# Fitting a two-helix minibinder to a YbaB/EbfC protein

The chemical problem here is covering a long, greasy surface that has loops at one end and charges at the other. The target, a YbaB/EbfC family nucleoid-associated protein from Micromonospora, presents helices rich in leucine and methionine, and a 64-residue binder has to fit them without stranding polar groups away from water.

Target sequence: MQPQQEPFGLEAFAQQTREMQERMQHVQDRLLAAEATGTAGDGLVSITLTAGGEVRQVFVDPSLADPARLGTLEELLAEAFTRANEAMRRLTDDGIRPLMQDLAWLTDRLPG

Starting binder: MSDSVFDLFVDFFEQLERLMGDLREADVSDDDAREALRQVVRRFFRRLERFDRRRRRRRRRARR

Folding the sequences together gives this model.
Amino acid sequence: MQPQQEPFGLEAFAQQTREMQERMQHVQDRLLAAEATGTAGDGLVSITLTAGGEVRQVFVDPSLADPARLGTLEELLAEAFTRANEAMRRLTDDGIRPLMQDLAWLTDRLPG
Amino acid sequence: MSDSVFDLFVDFFEQLERLMGDLREADVSDDDAREALRQVVRRFFRRLERFDRRRRRRRRRARR
Repeated sequence: MQPQQEPFGLEAFAQQTREMQERMQHVQDRLLAAEATGTAGDGLVSITLTAGGEVRQVFVDPSLADPARLGTLEELLAEAFTRANEAMRRLTDDGIRPLMQDLAWLTDRLPG
Repeated sequence: MSDSVFDLFVDFFEQLERLMGDLREADVSDDDAREALRQVVRRFFRRLERFDRRRRRRRRRARR
């Protein structure tokens, strides 16, 4: 008996849509507060990004404060930034996964 | 200034809300309502795919 194919109803669809929108708002609020850190050189360099793409923090180990190591520092900064962006992408993808499951429900209600 | 997946979701829910209001006022059949709503959902999936494709292209350029 359950689950059964329920016929399409505009008000039931509207109610489900409101619930999805509320879940989207909660996911967005969590991700807007999120930070992601990328590291390089086994921790000699790290970069922390906010969800808005702002750099919150840059850490450079003092061992890299040497003109002879400038090329290494530049490489590690680029790597840390790349890894921080990858970490932020993972956080976002994980956070929207429930919303993608909600979309599957919509598809079931709107067969074509 | 940056595009986000949440902008796509906000636009999607706004489009759904407007359409559902119009469908109520027009007193259309359930089949016509379902078909109209399906079009909005399909458009959203296409926008989601374009969003993913732009992210993949940007990643390739960053690697040179």

Nothing here has been synthesized or tested; the structures and binding effects are all computed. Each mutant is built on and compared with the best design so far, which I call the reference. Swaps are always in the binder, and since they come in threes, any explanation is an inference.

## Helix 2, from the target's loops to its charged patch

With Arg34→Leu + Glu35→Arg + Phe45→Ile, affinity for the target will probably increase. Arg34 lies against target Phe8 and hydrogen-bonds to the Pro111 backbone. Leucine gives up that bond but nestles among target Gly9, Leu10, Phe13, Leu110 and Pro111, a plausible home for a nonpolar side chain. Position 35 has no steady partner either way, and Ile45 trades phenylalanine's contact with target Leu103 for a brush with Thr107. All three swaps carry forward into the new reference.

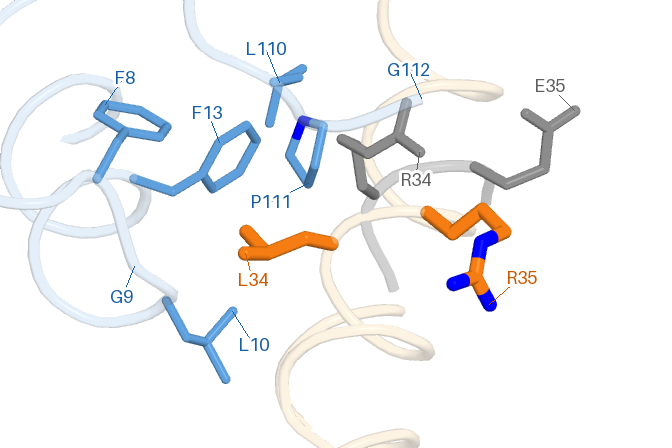
Arg34→Leu and Glu35→Arg near target Phe8, Phe13, Leu110 and Pro111, with old side chains gray, new ones orange and target residues blue. In every panel, a dashed line is a polar contact in that particular model; the discussion ignores those that don't recur across predictions.

The way I see it, Val41→Ile + Phe44→Leu + Leu48→Glu is a predicted non-event for binding. Ile41 keeps target Phe13 and exchanges Leu110 for Leu103 and Leu106, perhaps compensating as Leu44 draws back from Leu103. Glu48 rests on target Met100 as leucine does, presumably through its methylenes. The reference stays.

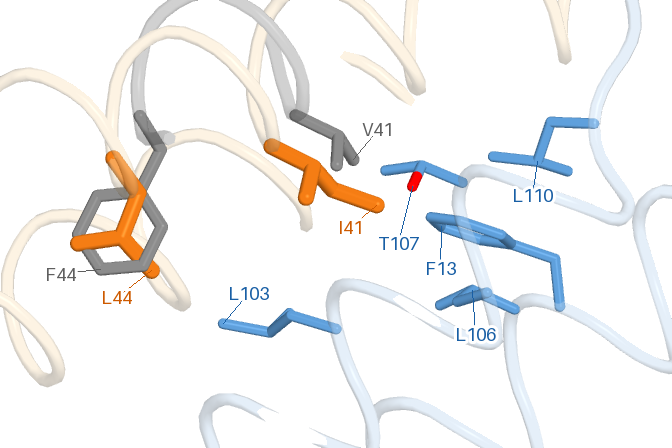
Val41→Ile and Phe44→Leu beside target Phe13, Leu103, Leu106 and Leu110.

For Phe12→His + Phe44→Met + Arg55→Asp, the forecast is that binding worsens. The smaller, more polar His12 loses phenylalanine's hold on target Leu103, though Met44 still reaches that residue. Reversing the charge at 55 replaces a salt bridge to target Asp93 with one to Arg89, so the lost nonpolar contact may matter more.

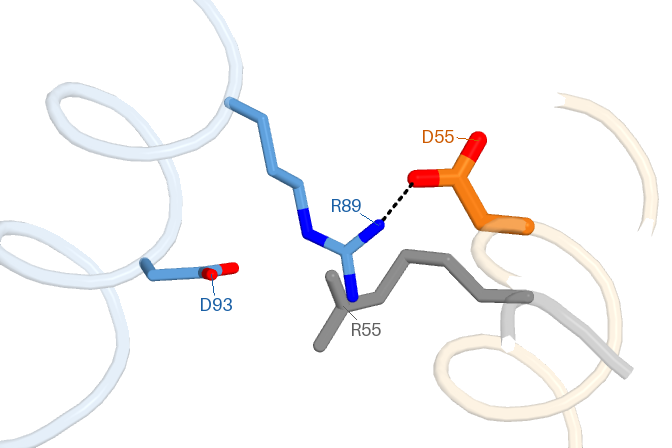
Arg55→Asp with target Arg89 and Asp93.

Given Leu37→Lys + Val41→Ile + Arg59→Trp, affinity will probably fall sharply. Lys37 keeps target Phe13, adds Leu110 and pairs with Glu6, while Trp59 ends a like-charge encounter with target Arg89 and leans on Glu86. That sounds attractive, but binder Leu34 loses target Gly9 and Leu10. Ile41, again on Phe13 and Leu106, was tolerated earlier, so I suspect the charge entering a greasy cluster.

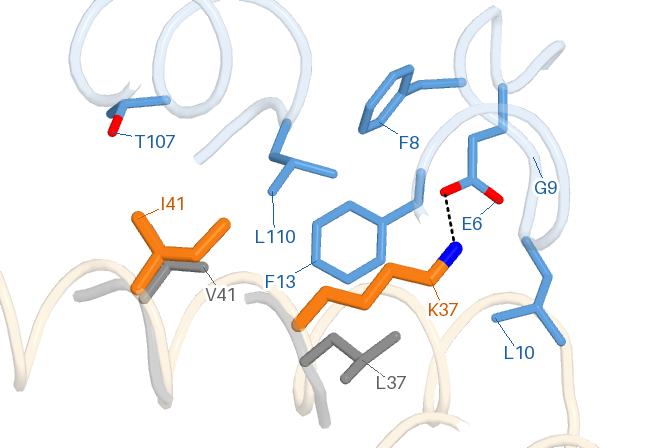
Val41→Ile and Leu37→Lys among target Glu6, Phe8, Phe13 and Leu110.

## The helix 1 phenylalanines and the loop-side cluster

I read Phe13→Tyr + Glu17→Val + Arg35→Glu as a large predicted loss, with no reliable bound structure to inspect. In the reference, binder Phe13 lies across target Met20, Gln21 and Met24, whereas Glu17 only grazes Gln21 and Arg35 has no steady partner. There may be no room for tyrosine's hydroxyl.

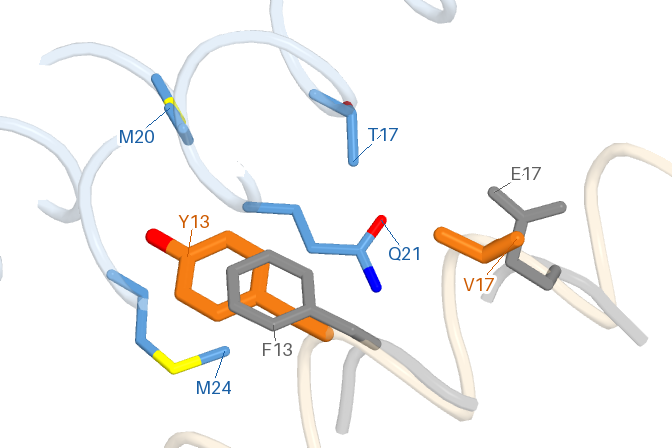
Phe13→Tyr and Glu17→Val facing target Thr17, Met20, Gln21 and Met24.

With Phe13→Leu + Glu17→Asn + Phe44→Leu, modelled binding gets much worse, and the binder's placement is again uncertain. Leu44 already appeared in a neutral mutant, which points toward helix 1. Leucine lacks the flat ring that spans the target's methionines, although asparagine, a poor helix former, could also contribute.

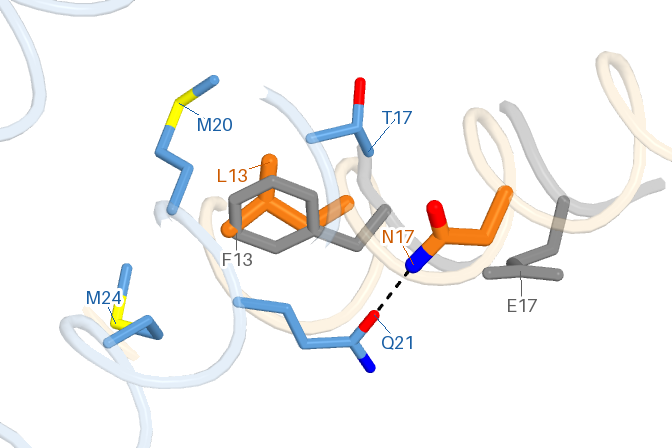
Phe13→Leu and Glu17→Asn opposite target Met20, Gln21 and Met24.

In the event of Phe9→Leu + Leu34→Trp + Arg38→Ser, affinity will probably drop steeply. Phe9 bridges target Met24, Leu99 and Leu103, but leucine reaches only Met24. Bulky Trp34 picks up target Phe8 while losing Gly9 and Leu10. Ser38 still touches Leu110 but lacks arginine's hydrogen bonds to the target backbone at Pro111 and Gly112.

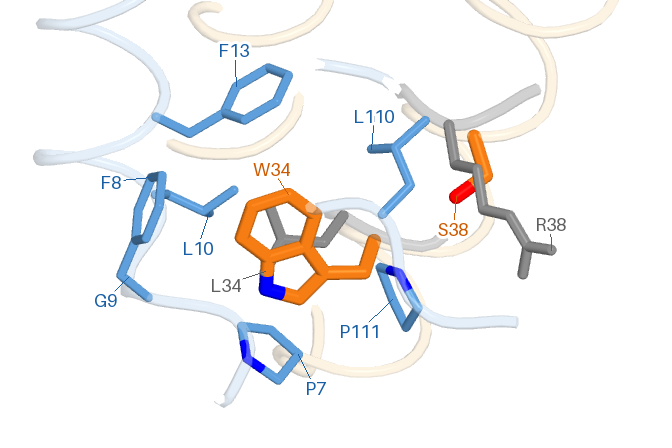
Leu34→Trp and Arg38→Ser near target Phe8, Phe13, Leu110 and Pro111.

To my eye, Phe6→Met + Phe9→Met + Arg55→Glu is a heavy computed loss. Met6 retains target Val27, Gln28 and Ile96 but gives up Met24, Leu31 and Thr92, and Met9 lets go of Leu103. Slim, flexible chains seem to fill this space less well than rings. Glu55 also forfeits the bridge to target Asp93 and finds no replacement.

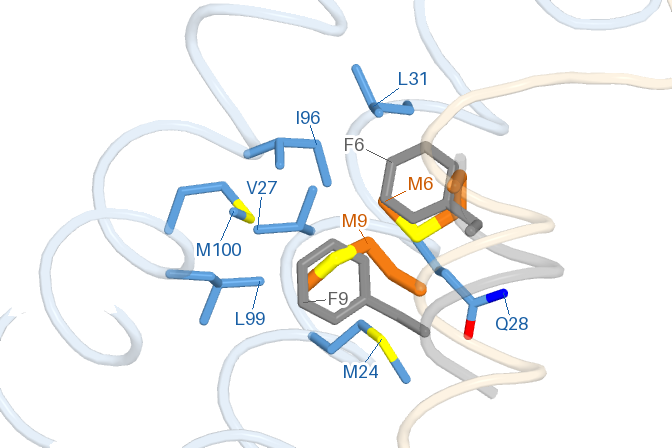
Phe6→Met and Phe9→Met against target Met24, Val27, Leu31, Ile96 and Leu99.

For Leu34→Gln + Leu37→Gln + Leu48→Met, the prediction is that binding weakens. Gln34 hydrogen-bonds to the target's Phe8 backbone but keeps only Pro111 of leucine's partners. Gln37 holds target Phe13 and adds Leu110, and Met48 stays on Met100. The new bond probably cannot repay putting two amides in a nonpolar cluster.

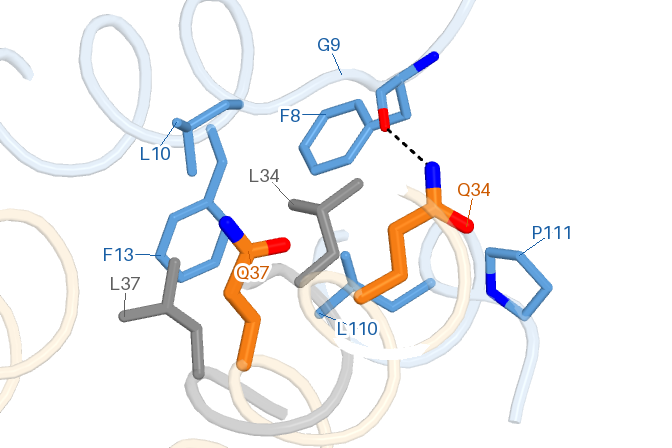
Leu34→Gln and Leu37→Gln among target Phe8, Leu10, Phe13 and Pro111.

With Phe9→Tyr + Leu37→Val + Arg38→Glu, expect affinity to decrease greatly. Tyr9 gains a hydrogen bond to the target's Leu99 backbone but loses Leu103. Val37 touches target Phe8 as well as Phe13, while neighboring Leu34 slips off Gly9 and Leu10. Glu38 cannot donate arginine's hydrogen bonds, and it brings negative charge toward the target's C-terminus.

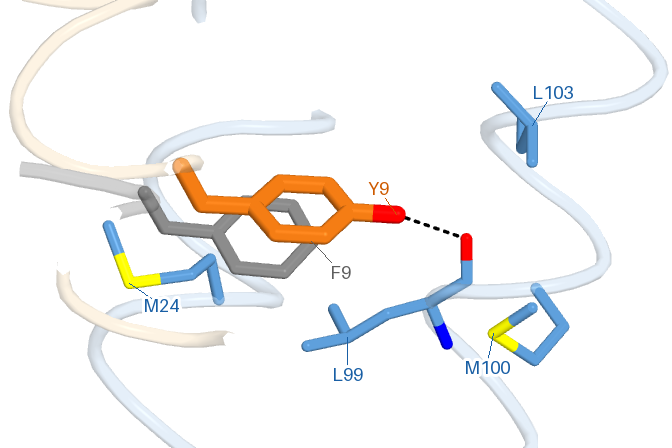
Phe9→Tyr with target Met24, Leu99, Met100 and Leu103.

My reading of Phe13→Leu + Arg35→Ile + Phe44→Gly is a severe predicted loss, without a trustworthy docked arrangement. Position 35 has no steady contact to lose, but the other swaps remove the rings lying on target Met20 and Met24 and on Leu103. Glycine may loosen helix 2 as well.

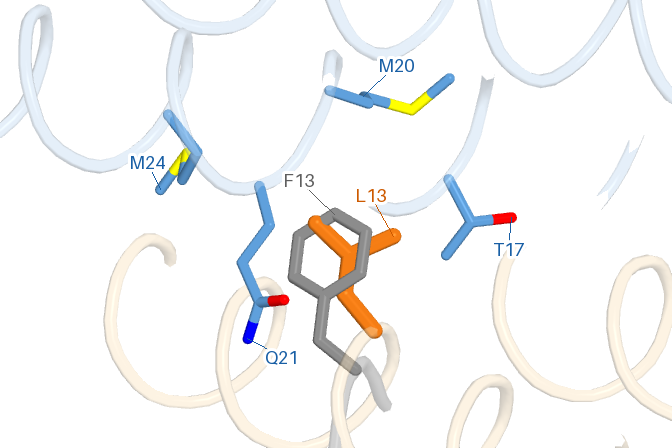
Phe13→Leu beside target Thr17, Met20, Gln21 and Met24.

When it comes to Phe9→Leu + Ala33→Tyr + Arg35→Lys, computed binding deteriorates badly, and no dependable complex emerges. Leu9 showed a shortened reach earlier, and tyrosine may be too large where alanine meets target Leu10. Lys35 conserves the charge at a position without a partner, making it the least likely cause.

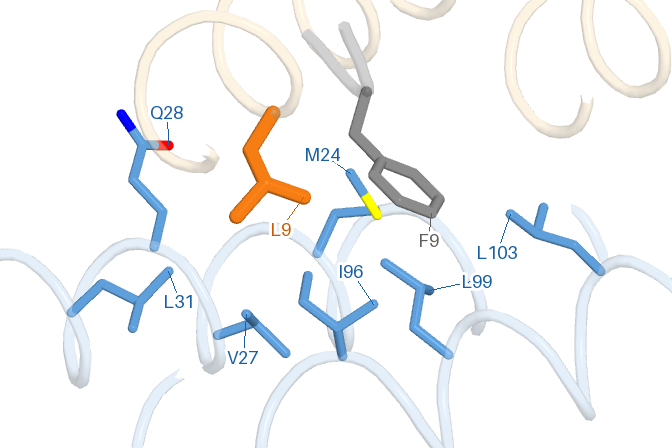
Phe9→Leu near target Met24, Leu99 and Leu103.

## The rim of the interface and the core beside it

In the event of Val10→Asn + Arg42→Tyr + Arg59→Gln, affinity will probably rise. Tyr42 settles on target Thr107, where arginine has no steady contact. Neutral Gln59 rests against target Arg89, plausibly relieving repulsion. Asn10, like valine, only skims Met24, and now Gln28 too. Elsewhere, binder Asp30 gains a hydrogen bond to the target's Leu10 backbone, while Phe9 loses Leu103. No swap can claim the gain alone, and all three enter the new reference.

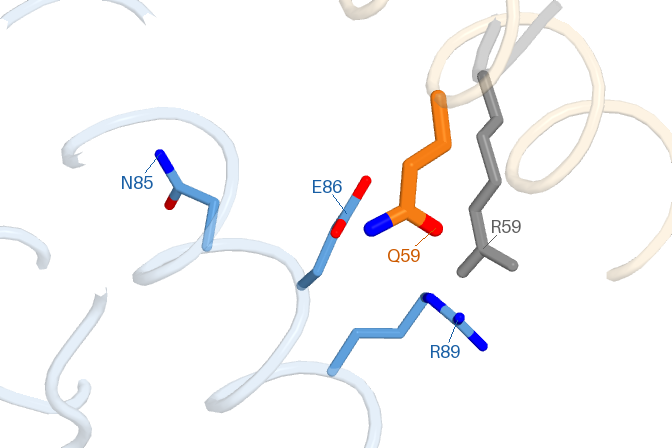
Arg59→Gln with target Asn85, Glu86 and Arg89.

As I see it, Phe6→Lys + Phe13→Pro + Phe44→Glu is a major predicted loss, with no credible binding geometry. Charges replace the rings that cover target Met24, Val27, Leu31 and Ile96 and, from helix 2, Leu103. Proline removes the ring on target Met20 and probably disrupts helix 1.

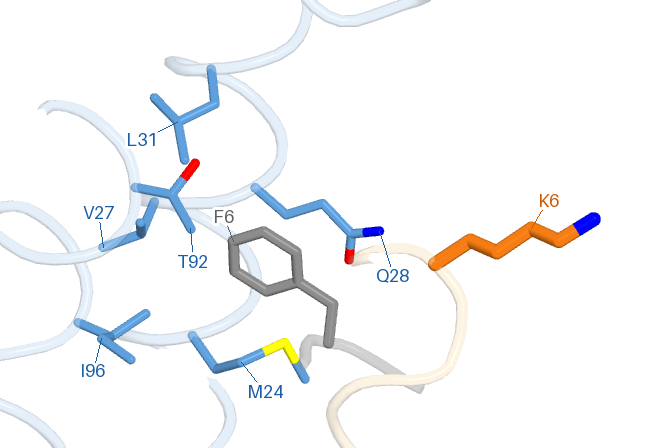
Phe6→Lys, with the mutant laid onto the reference's pose, near target Met24, Val27, Leu31 and Ile96.

For Val5→Ile + Phe9→Met + Leu37→Trp, the model says binding worsens greatly. Ile5 adds target Thr92 to Ile96, Met9 exchanges Leu99 for Gln28, and Trp37 leaves target Phe13 for Met20, Leu110 and a hydrogen bond to Thr17. The whole binder shifts, perhaps to accommodate the indole, and its Phe6 loses target Met24, Val27 and Ile96.

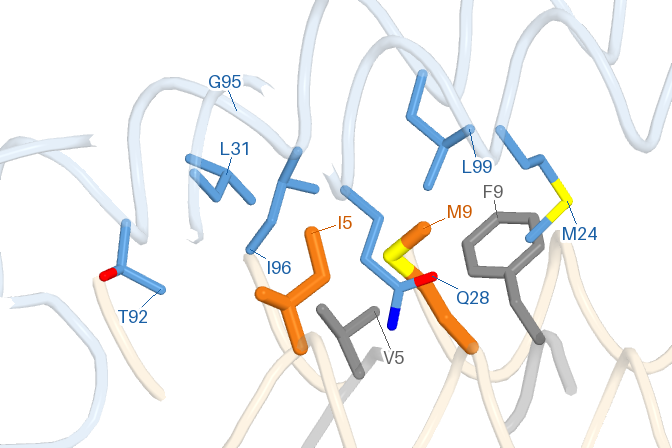
Phe9→Met and Val5→Ile among target Met24, Gln28, Thr92, Ile96 and Leu99.

Given Phe9→Leu + Leu34→Phe + Gln59→Phe, affinity will probably plunge. Leu9 again holds only target Met24, dropping Leu99. Phe34 keeps most of leucine's partners but loses target Phe8, and binder Asp30 comes away from Leu10. Phe59 merely brushes target Asn85 and Arg89, so neither new ring seems to offset the one removed.

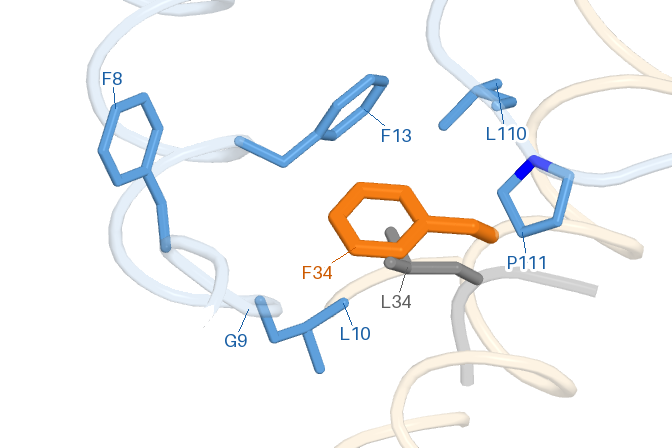
Leu34→Phe beside target Phe8, Gly9, Phe13, Leu110 and Pro111.

I take Arg35→Glu + Leu48→Lys + Arg56→Phe to be a wash for predicted binding. Position 35 only grazes target Pro111 with either charge, and position 56 has no steady partner before or after. Lys48 lies on target Met100 just as leucine and glutamate do, suggesting that a hydrocarbon stem suffices there. The reference is unchanged.

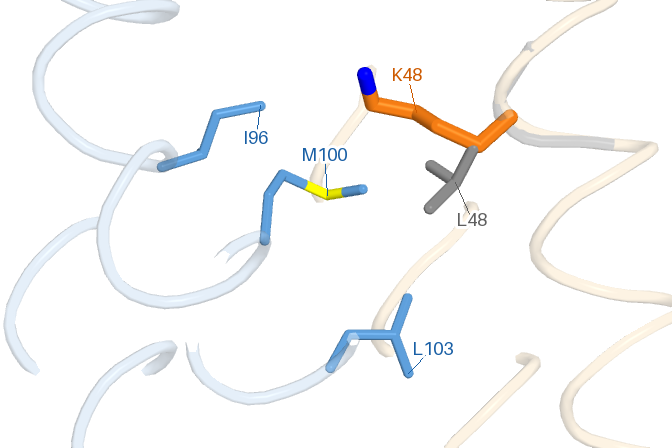
Leu48→Lys with target Ile96, Met100 and Leu103.

With Val5→Leu + Asp30→His + Leu37→Met, the computed verdict is that binding suffers greatly, and the binder cannot be placed with confidence. In the reference, Val5 meets target Ile96, Leu37 meets Phe13, and Asp30 hydrogen-bonds to the Leu10 backbone. Histidine may spoil that bond, but without a structure the cause stays open.

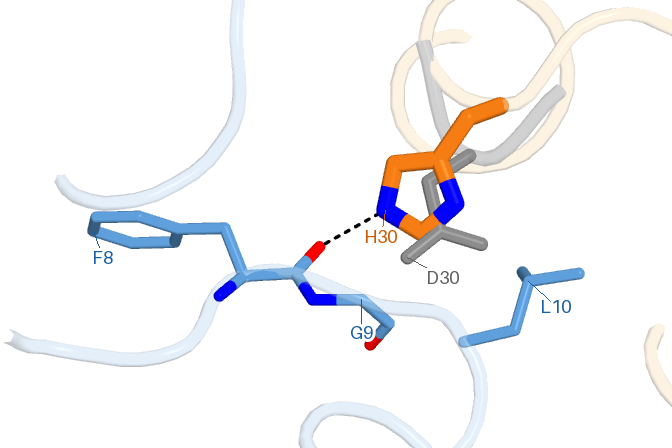
Asp30→His next to target Phe8, Gly9 and Leu10.

In the event of Met20→Tyr + Leu37→Ile + Arg38→Ile, affinity will probably decrease substantially. Tyr20 keeps target Leu10 and Ala14, but both it and Ile37 lose target Phe13, with Ile37 only skimming Leu10. Ile38 retains Leu110 but has no side-chain donor for the Pro111 backbone. Binder Asp30 also detaches, so the loop end appears to loosen as a whole.

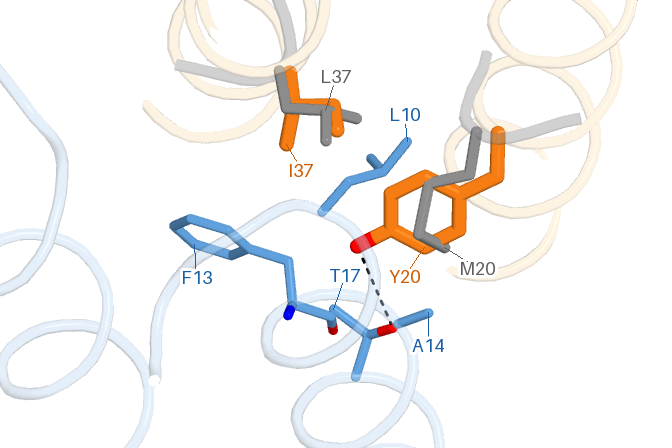
Met20→Tyr and Leu37→Ile around target Leu10, Phe13, Ala14 and Thr17.

## What this target wants

The best design is the starting binder with Arg34→Leu + Glu35→Arg + Phe45→Ile and Val10→Asn + Arg42→Tyr + Arg59→Gln. It is predicted to bind better than the start, with a confidently modelled interface.

Final binder: MSDSVFDLFNDFFEQLERLMGDLREADVSDDDALRALRQVVYRFIRRLERFDRRRRRRQRRARR

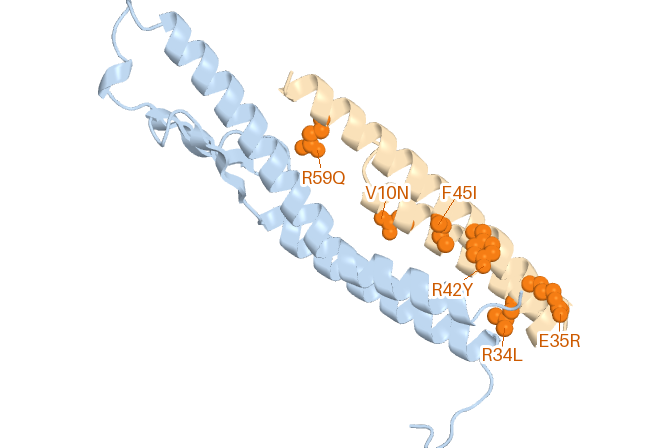
The whole final complex, with the target pale blue, the binder pale orange and side chains that differ from the start as orange spheres.

On helix 1, the predictions favor phenylalanine at binder positions 6, 9 and 13, clustered around target Met24, and probably at 12, against Leu103. Every mutant that replaces one fares worse, though always alongside other swaps.

At the loop end, they favor leucine at binder positions 34 and 37, with Met20 joining them on target Phe13. Arg38 and Asp30 supply hydrogen bonds to the target's loop backbones. Along the rim, the preferred combination has Tyr42 on target Thr107, a neutral Gln59 by Arg89, and Arg55 paired with Asp93. Binder positions 35, 48 and 56 look permissive, and 41 and 44 accept modest nonpolar changes together.

The predictions argue against shrinking the helix 1 rings, putting polar or bulky residues at 34 and 37, and removing Arg38. A new hydrogen bond or salt bridge is a poor trade here if it comes at the cost of nonpolar fit.